Client: How does a small protein grip a site that is part exposed strand and part greasy helix face, with charged residues along the rim? The target is the replication terminator protein from Listeria.

Target sequence: MEAKQIKLDEIADGAASALFEKAATEVMENIYDPNTDAAKKRKITLEFIFTPGKNRDQSTVTVQAKTSLQPIVPVETIVLIGIEKNGHVVSNELKSGVIGQGYMDVETGEVKDDTGKPVVDDSKVLDLRQTK

Starting minibinder: DRPFRVTKVEYEAEDPDEDIYTLTFEVEFASGALLEITLIFRNAPPWFRPEGMTEEEAEALGLDDPAAGFLDSVRPLDDD

Predicted starting complex, target first:
């Protein structure tokens, strides 16, 4: 005698499977995103919540899908902070990959143009190493 | 066939006093990427229990191949 079976992937006329498929697509896109950690685990959670009817001869089933993805790999940079001769605090970014460049002279407060800084207008007051 | 390998299948009573049960799969792709799939059953029917579940009860819930349809949805993205 064959028993009637409930196929979890067919519940709700296939809507539960559709929820899972959306989650799976999101996960696969995250796995293949080169800006995420390829080796760390991703997760799909599919939750089936049963709510019995008044006579307990039937039940509603609510299905929810959740994903746990890996974030974009963080970016890192170095910010230089200094105090000019007149006591003004200055800051600028150290441009990585430029050997011998991308620095700030705390005596002048001036930074090289590689950051888009304005040209030296009051350079006589303070000196960055490469502005003078 | 599937483009991944199922490395773990666990069915457990997470909280049997509240009728909370989980079925967890761990999937490894050829690239080495890992995916964990968890099915959570809340307020499950009285006949749906991991320790007391018969083979017939598992088939009635589709747990004899519990994630076959879901696992078939897991595909690698095509490379262009």
């Amino acid at each position: 005698m064959e028993a009637k079976q409930i196929k979890l992937d067919e519940i709700a006329d296939g809507a539960a499977s559709a929820l899972f498929e959306k989650a799976a697509t999101e996960v696969m896109e995250n796995i293949y995103d080169p800006n995420t950690d390829a080796a760390k685990k991703r997760k799909i959670t599919l939750e089936f919540i049963f709510t019995p009817g008044k006579n307990r001869d039937q039940s509603t089933v609510t299905v929810q899908a959740k994903t746990s993805l890996q974030p974009i790999v963080p970016v890192e940079t170095i910010v230089l902070i200094g105090i000019e001769k007149n006591g003004h605090v200055v800051s600028n970014e150290l441009k990585s990959g430029v050997i011998g460049q991308g620095y700030m002279d705390v005596e002048t407060g001036e930074v090289k143009d590689d950051t888009g800084k304005p040209v030296v207008d009051d350079s006589k007051v303070l000196d960055l190493r490469q502005t003078k | 066939d599937r483009p991944f390998r199922v490395t773990k299948v666990e069915y457990e009573a997470e909280d049997p006093d509240e009728d909370i049960y989980t079925l967890t799969f761990e999937v490894e792709f050829a690239s080495g990427a890992l995916l964990e799939i968890t099915l959570i059953f809340r307020n499950a029917p009285p006949w749906f229990r991991p320790e007391g579940m018969t083979e017939e009860e598992a088939e009635a819930l589709g747990l004899d191949d519990p994630a076959a349809g879901f696992l078939d949805s897991v595909r690698p993205l095509d490379d262009d």

Consultant: It has to satisfy backbone hydrogen bonds and cover hydrocarbon without stranding a charge. Here the binder's third strand pairs with the target strand from R42 to F50, while its helix and the following loop lie against the target's helical face. The structures, and the binding verdicts drawn from their interfaces, are all computed rather than measured.

Client: The first trial swaps two binder residues, L39F/P66Y. How does it compare with the start?

Consultant: Predicted affinity increases, and this becomes the baseline. In the third strand, F39 keeps target L46 and trades target F48 for L8. In the helix, proline only grazed target L8, whereas tyrosine rests against both Q5 and L8. The rings plausibly cover this patch better, though either swap could be responsible.

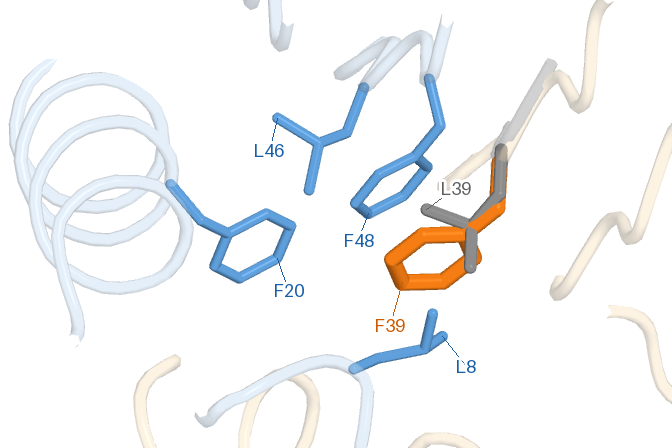
L39F beside target L8, F20, L46 and F48, with the old side chain gray, the new one orange and target residues blue. These views use one predicted model apiece and draw its polar contacts as dashes; a bond that most other predictions lack is treated as absent in the text.

Client: What does A44P/L61F do to that baseline?

Consultant: Predicted affinity is about the same, so the baseline stays. Proline, in the loop after the third strand, touches target F50 as alanine did. F61 in the helix only brushes target Q5, adding little interface.

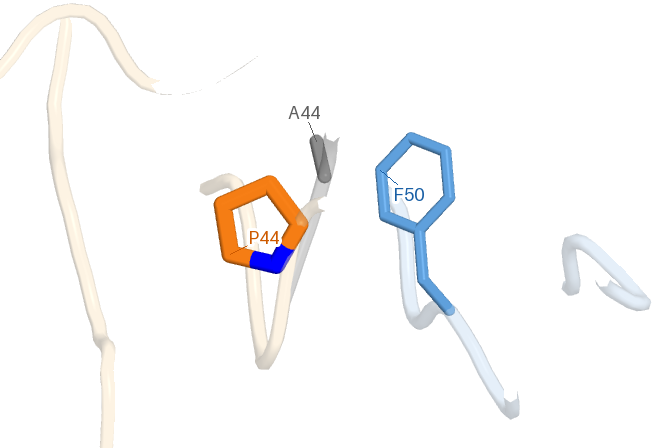
A44P with target F50.

Client: And A44P/F70L?

Consultant: It is expected to be a weaker binder. From the binder's helix, F70 spans target L8, D9, A16, S17, F20 and L46; leucine retains only F20. P44 still meets target F50 and was tolerated in the previous trial, so the missing ring is the likelier cause.

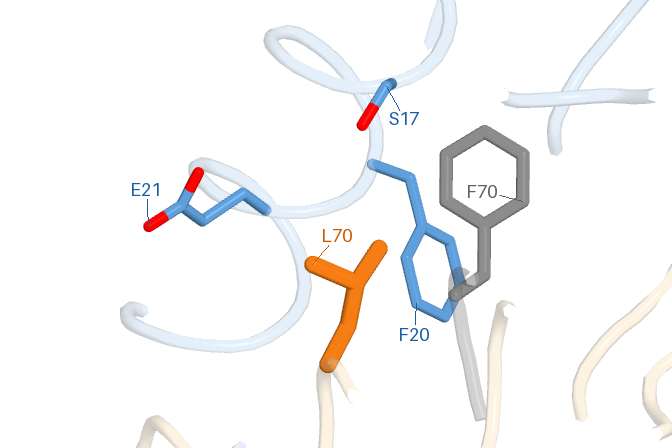
F70L near target S17, F20 and E21, with the old binder overlaid on the new pose.

Client: How about E36Y/S73V?

Consultant: The calculation strongly disfavors it. Y36 keeps the strand pairing and still lies along target K41 and K43, but cannot form glutamate's salt bridge to K43. Binder E26 also loses its bridge to K41, and V73 sits more loosely against target E21 than serine did. Lost charge pairing may explain part of the drop.

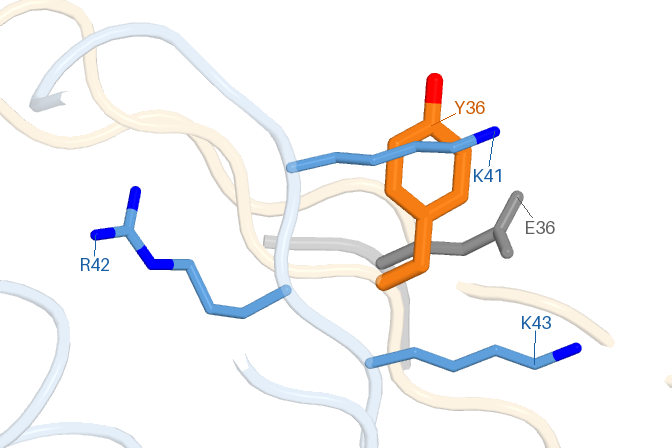
E36Y with target K41, R42 and K43.

Client: What happens with F39L/N43A?

Consultant: Predicted affinity decreases. Leucine keeps target L46 but lets go of L8. Just past the third strand, alanine still touches target F50 but lacks asparagine's hydrogen bond to its backbone. Either loss could matter.

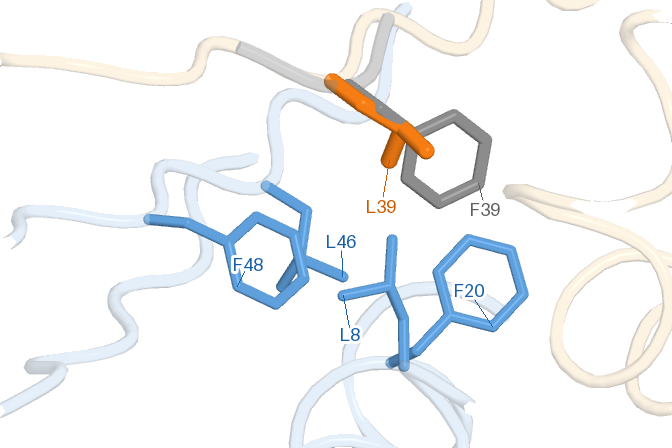
F39L among target L8, F20, L46 and F48.

Client: Where does A44F/L77W come out?

Consultant: It is expected to be a much weaker binder. F44 adds target I6 to its F50 contact. However, L77, in the loop after the binder's helix, nestled among target M28, E29 and Y32, and tryptophan reaches only M28. The bulky ring may fit that spot poorly.

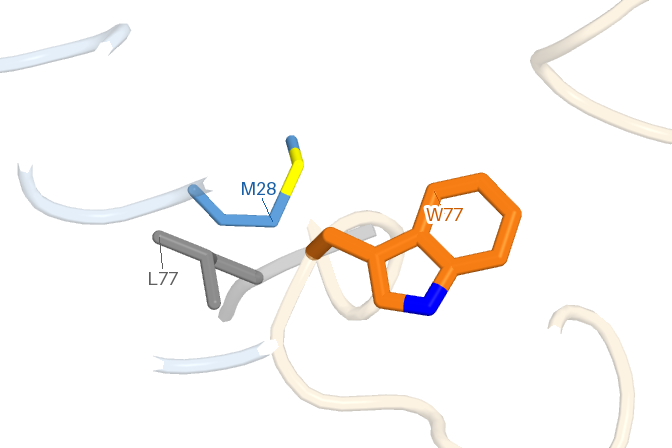
L77W near target M28, with the old binder overlaid on the new pose.

Client: And V74E/L77N in that same loop?

Consultant: The calculation disfavors it. Valine covered target F20 and M28, while glutamate lies against T25 instead, and N77 finds no lasting partner. The binder shifts, and its F70 loses target L8, D9 and A16. Polar side chains seem ill suited to this oily helix face.

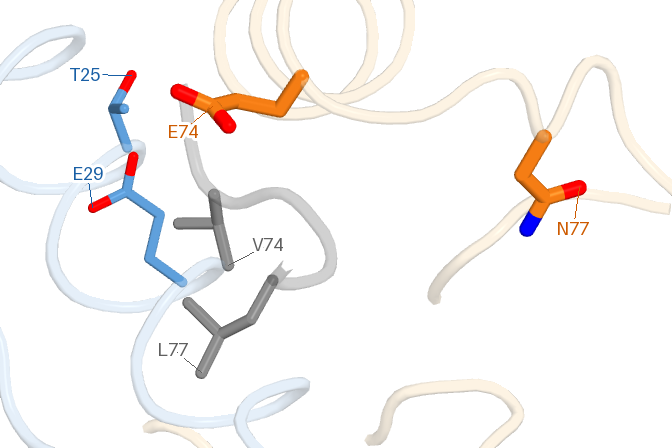
V74E/L77N with target T25 and E29, the old binder overlaid on the new pose.

Client: What about A44L/L77E?

Consultant: Predicted affinity decreases. L44 preserves the contact with target F50, but E77 gives up target M28, E29 and Y32. A carboxylate probably prefers water to that surface, particularly beside another glutamate.

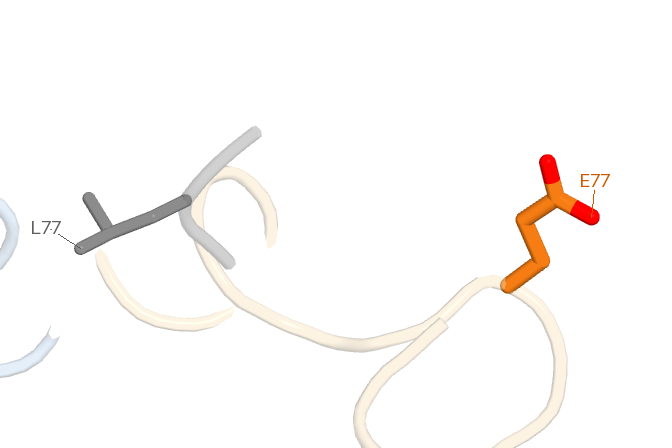
L77E, with the old binder overlaid on the new pose and no target residue near enough to draw.

Client: How does A44S/F48M fare?

Consultant: The calculation is essentially indifferent. Serine still touches target F50. The binder's loop residue F48 reached target I6, L8, I11, F48 and F50, and methionine keeps only F50. The contacts don't explain why that loss costs so little.

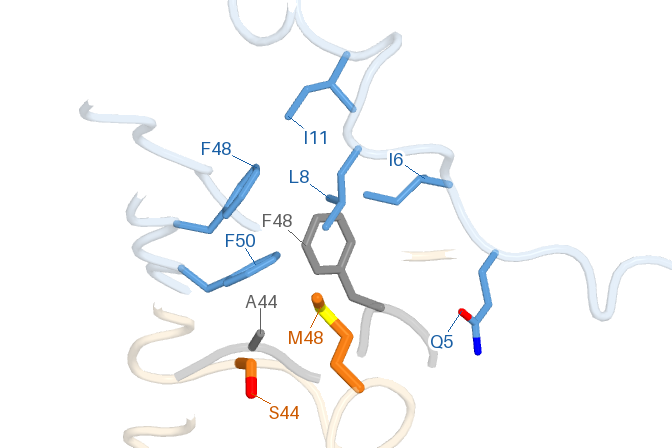
F48M/A44S with target Q5, I6, L8, I11, F48 and F50.

Client: And T38Y/F48L?

Consultant: Again, predicted affinity hardly moves. Y38 retains the backbone bonds to target I44 and L46 and adds contact with K43 and T45, while binder E36 loses its K43 salt bridge. L48 holds only target F50. Gains may offset losses, or the ring at binder position 48 may be dispensable.

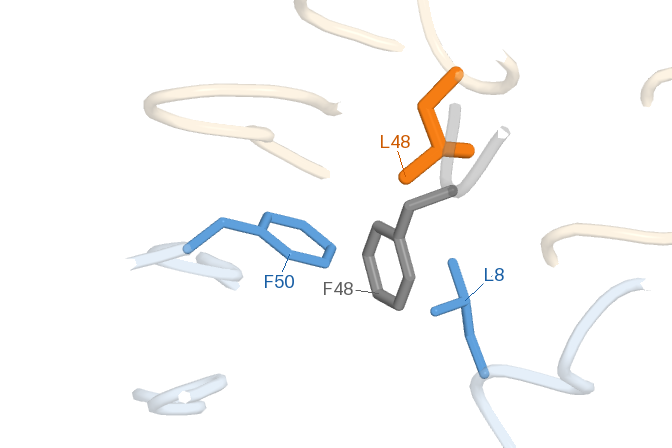
F48L near target L8 and F50, with the old binder overlaid on the new pose.

Client: What is the verdict on F39W/F70I?

Consultant: A weaker binder is expected. Tryptophan extends phenylalanine's reach to target F20 and F48, but I70 meets only target F20 and E21. Binder D64 also approaches target D9, a like charge. Extra bulk on the strand apparently doesn't make up for these changes.

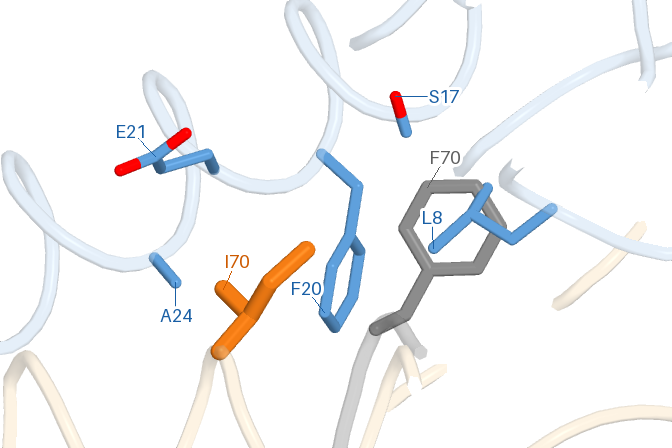
F70I with target L8, S17, F20, E21 and A24, the old binder overlaid on the new pose.

Client: And R2P/F70L?

Consultant: It is disfavored by the calculation. Binder position 2 has no lasting target contact before or after, which points toward F70L. Leucine again keeps only target F20, and binder S73, V74 and L77 each lose a contact, suggesting that the ring helps seat this whole stretch.

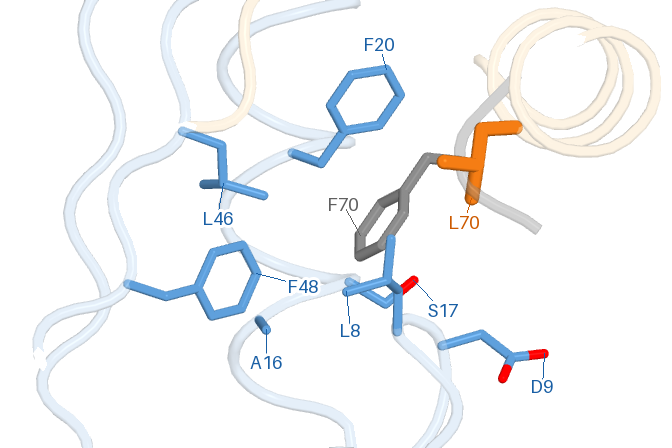
F70L among target L8, D9, A16, S17, F20, L46 and F48.

Client: What does L35F/Y66F give?

Consultant: Predicted affinity decreases. On the third strand, F35 keeps target V27, R42 and I44 but exchanges K43 for I31. Without its hydroxyl, F66 retains target L8 and loses Q5. Crowding at 35 or reduced reach at 66 could each account for it.

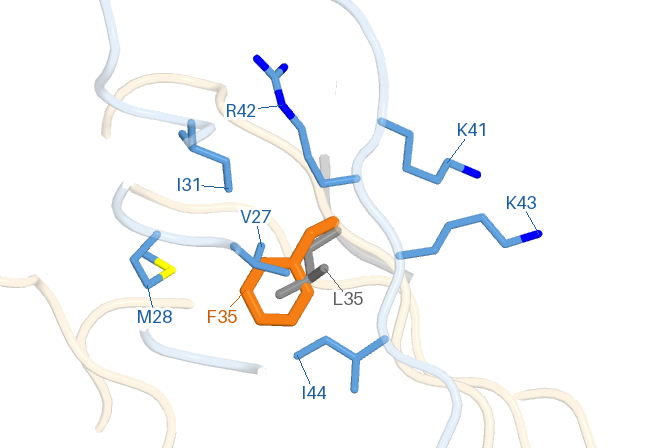
L35F with target V27, M28, I31, K41, R42, K43 and I44.

Client: How about I40T/A44G?

Consultant: Predicted affinity decreases sharply. T40 maintains the strand pairing and its contact with target E47, but loses T45. Glycine scarcely reaches target F50, and neighboring binder P45 loses that ring too. Less hydrocarbon cover and a floppier loop are both plausible causes.

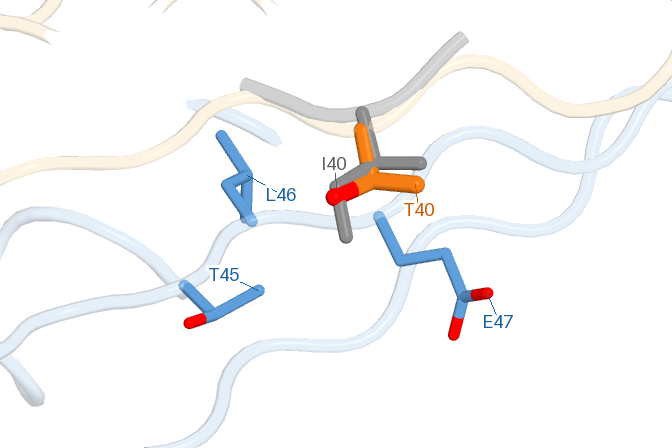
I40T with target T45, L46 and E47.

Client: And E26Q/R75L?

Consultant: This is expected to be a weaker binder. On the binder's second strand, neutral glutamine reduces the salt bridge with target K41 to a glancing contact. Loop position 75 stays marginal, skimming target F20 instead of M28. The lost charge may contribute, though binder F70 also slips off target A16 and L46.

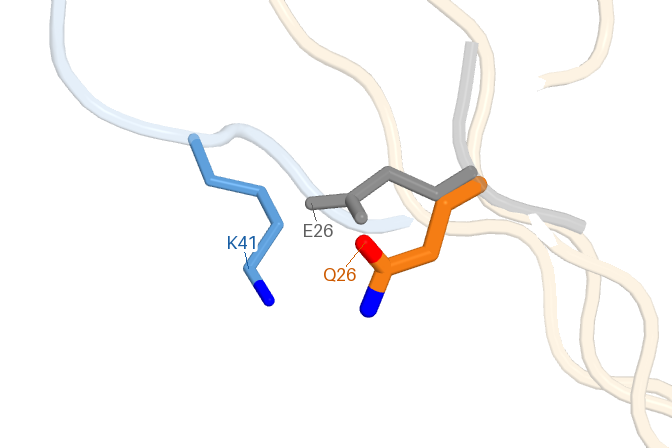
E26Q with target K41.

Client: What about E26D/F29L?

Consultant: The calculation disfavors it. Aspartate preserves the bridge to target K41, though binder E36 loses its bridge to K43. Farther along the second strand, F29 covered target M28 and I31, and leucine reaches only M28. The smaller side chain may leave that patch underfilled.

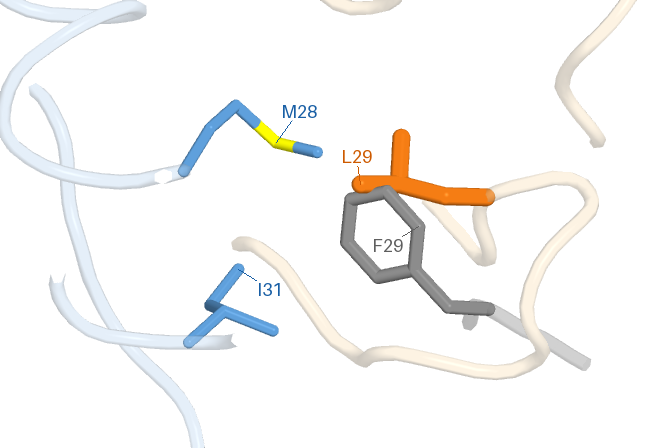
F29L with target M28 and I31.

Client: How does A33I/L35A compare?

Consultant: A much weaker binder is expected. I33 makes firmer contact with target I31, but A35 abandons the space leucine filled among target V27, R42, K43 and I44. Binder L34 also loses its backbone bond to target R42, so the hollow probably loosens this end of the strand pairing.

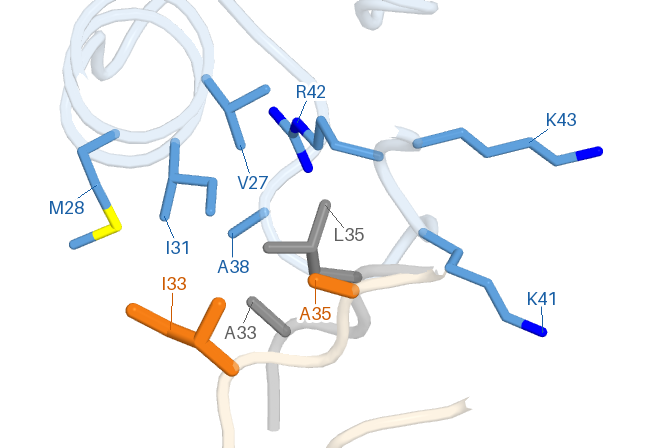
L35A/A33I with target V27, M28, I31, A38, K41, R42 and K43.

Client: And A44P/F48M?

Consultant: It is favored by the calculation and becomes the baseline. P44 stays against target F50, while M48 touches target L8 and F50, fewer partners than phenylalanine had. The bridge from binder E26 to target K41 disappears, so the contacts don't explain the gain. Each swap appeared earlier in a neutral pair; perhaps a stiffer loop and a flexible side chain work together.

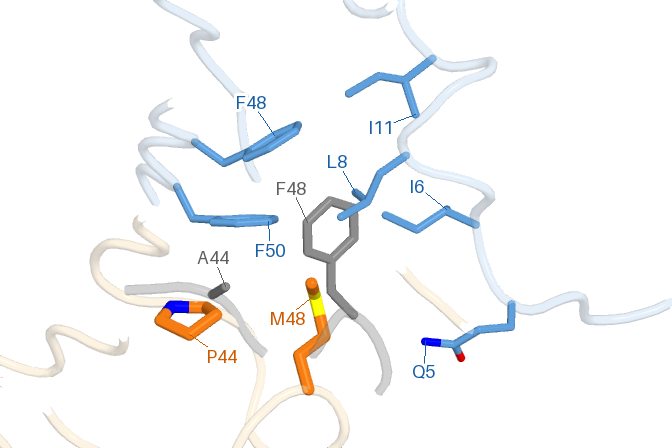
F48M/A44P with target Q5, I6, L8, I11, F48 and F50.

Client: What does T38E/F70L do to this baseline?

Consultant: Predicted affinity decreases. E38 gains a salt bridge to target K43 and a hydrogen bond to T45, although binder E36 switches its bridge from K43 to K41. L70 meets only target F20 and E21. The new polar contacts apparently cannot repay the loss of the ring.

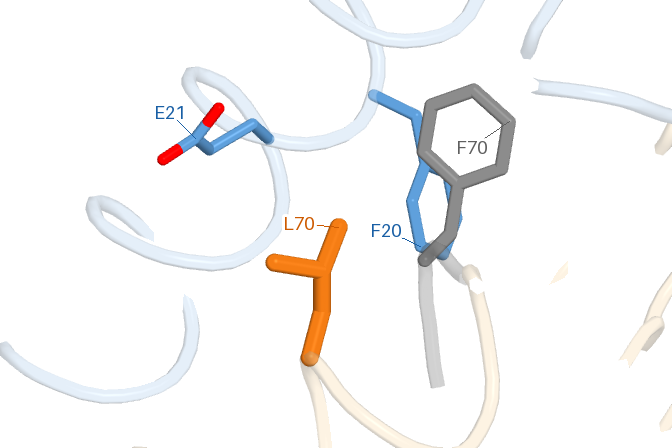
F70L near target F20 and E21, with the old binder overlaid on the new pose.

Client: Which design is best overall?

Consultant: The one carrying L39F/P66Y and A44P/F48M. It is expected to be a stronger binder than the start, and its interface is modelled with confidence.

Final sequence: DRPFRVTKVEYEAEDPDEDIYTLTFEVEFASGALLEITFIFRNPPPWMRPEGMTEEEAEALGLDDYAAGFLDSVRPLDDD

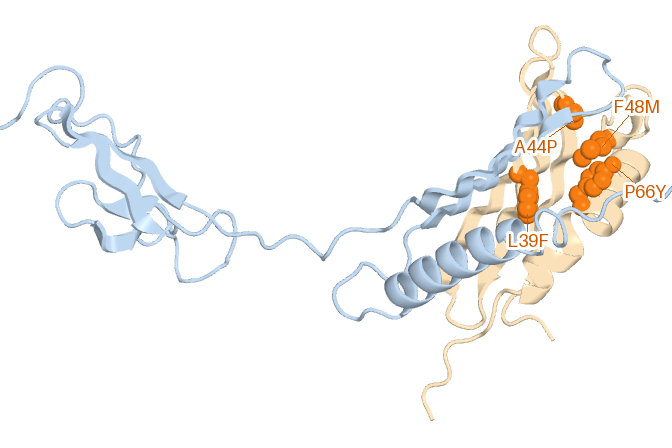
The final complex, with the target pale blue, the binder pale orange and side chains that differ from the start as orange spheres.

Client: So what does this target want from a binder?

Consultant: The predictions favor a strand paired along target R42 to F50, flanked by well-fitted hydrophobic side chains. Swaps came in pairs, so individual preferences are inferences. The best supported is phenylalanine at binder 70, over target L8, F20 and L46, since every trial replacing it is disfavored. Leucines at binder 35 and 77 also appear well matched, the first by target V27 and I44, the second by M28 and Y32.

Elsewhere on the binder, the calculation leans toward aromatics at 29, 39 and 66, isoleucine at 40, asparagine at 43, valine at 74, and proline at 44 combined with methionine at 48. An acid at 36 complements the target's lysines. It argues against shrinking 35 or 70, putting polar residues or tryptophan at 77, and using glycine at 44. Added bulk or new contacts alone are no guarantee of higher predicted affinity.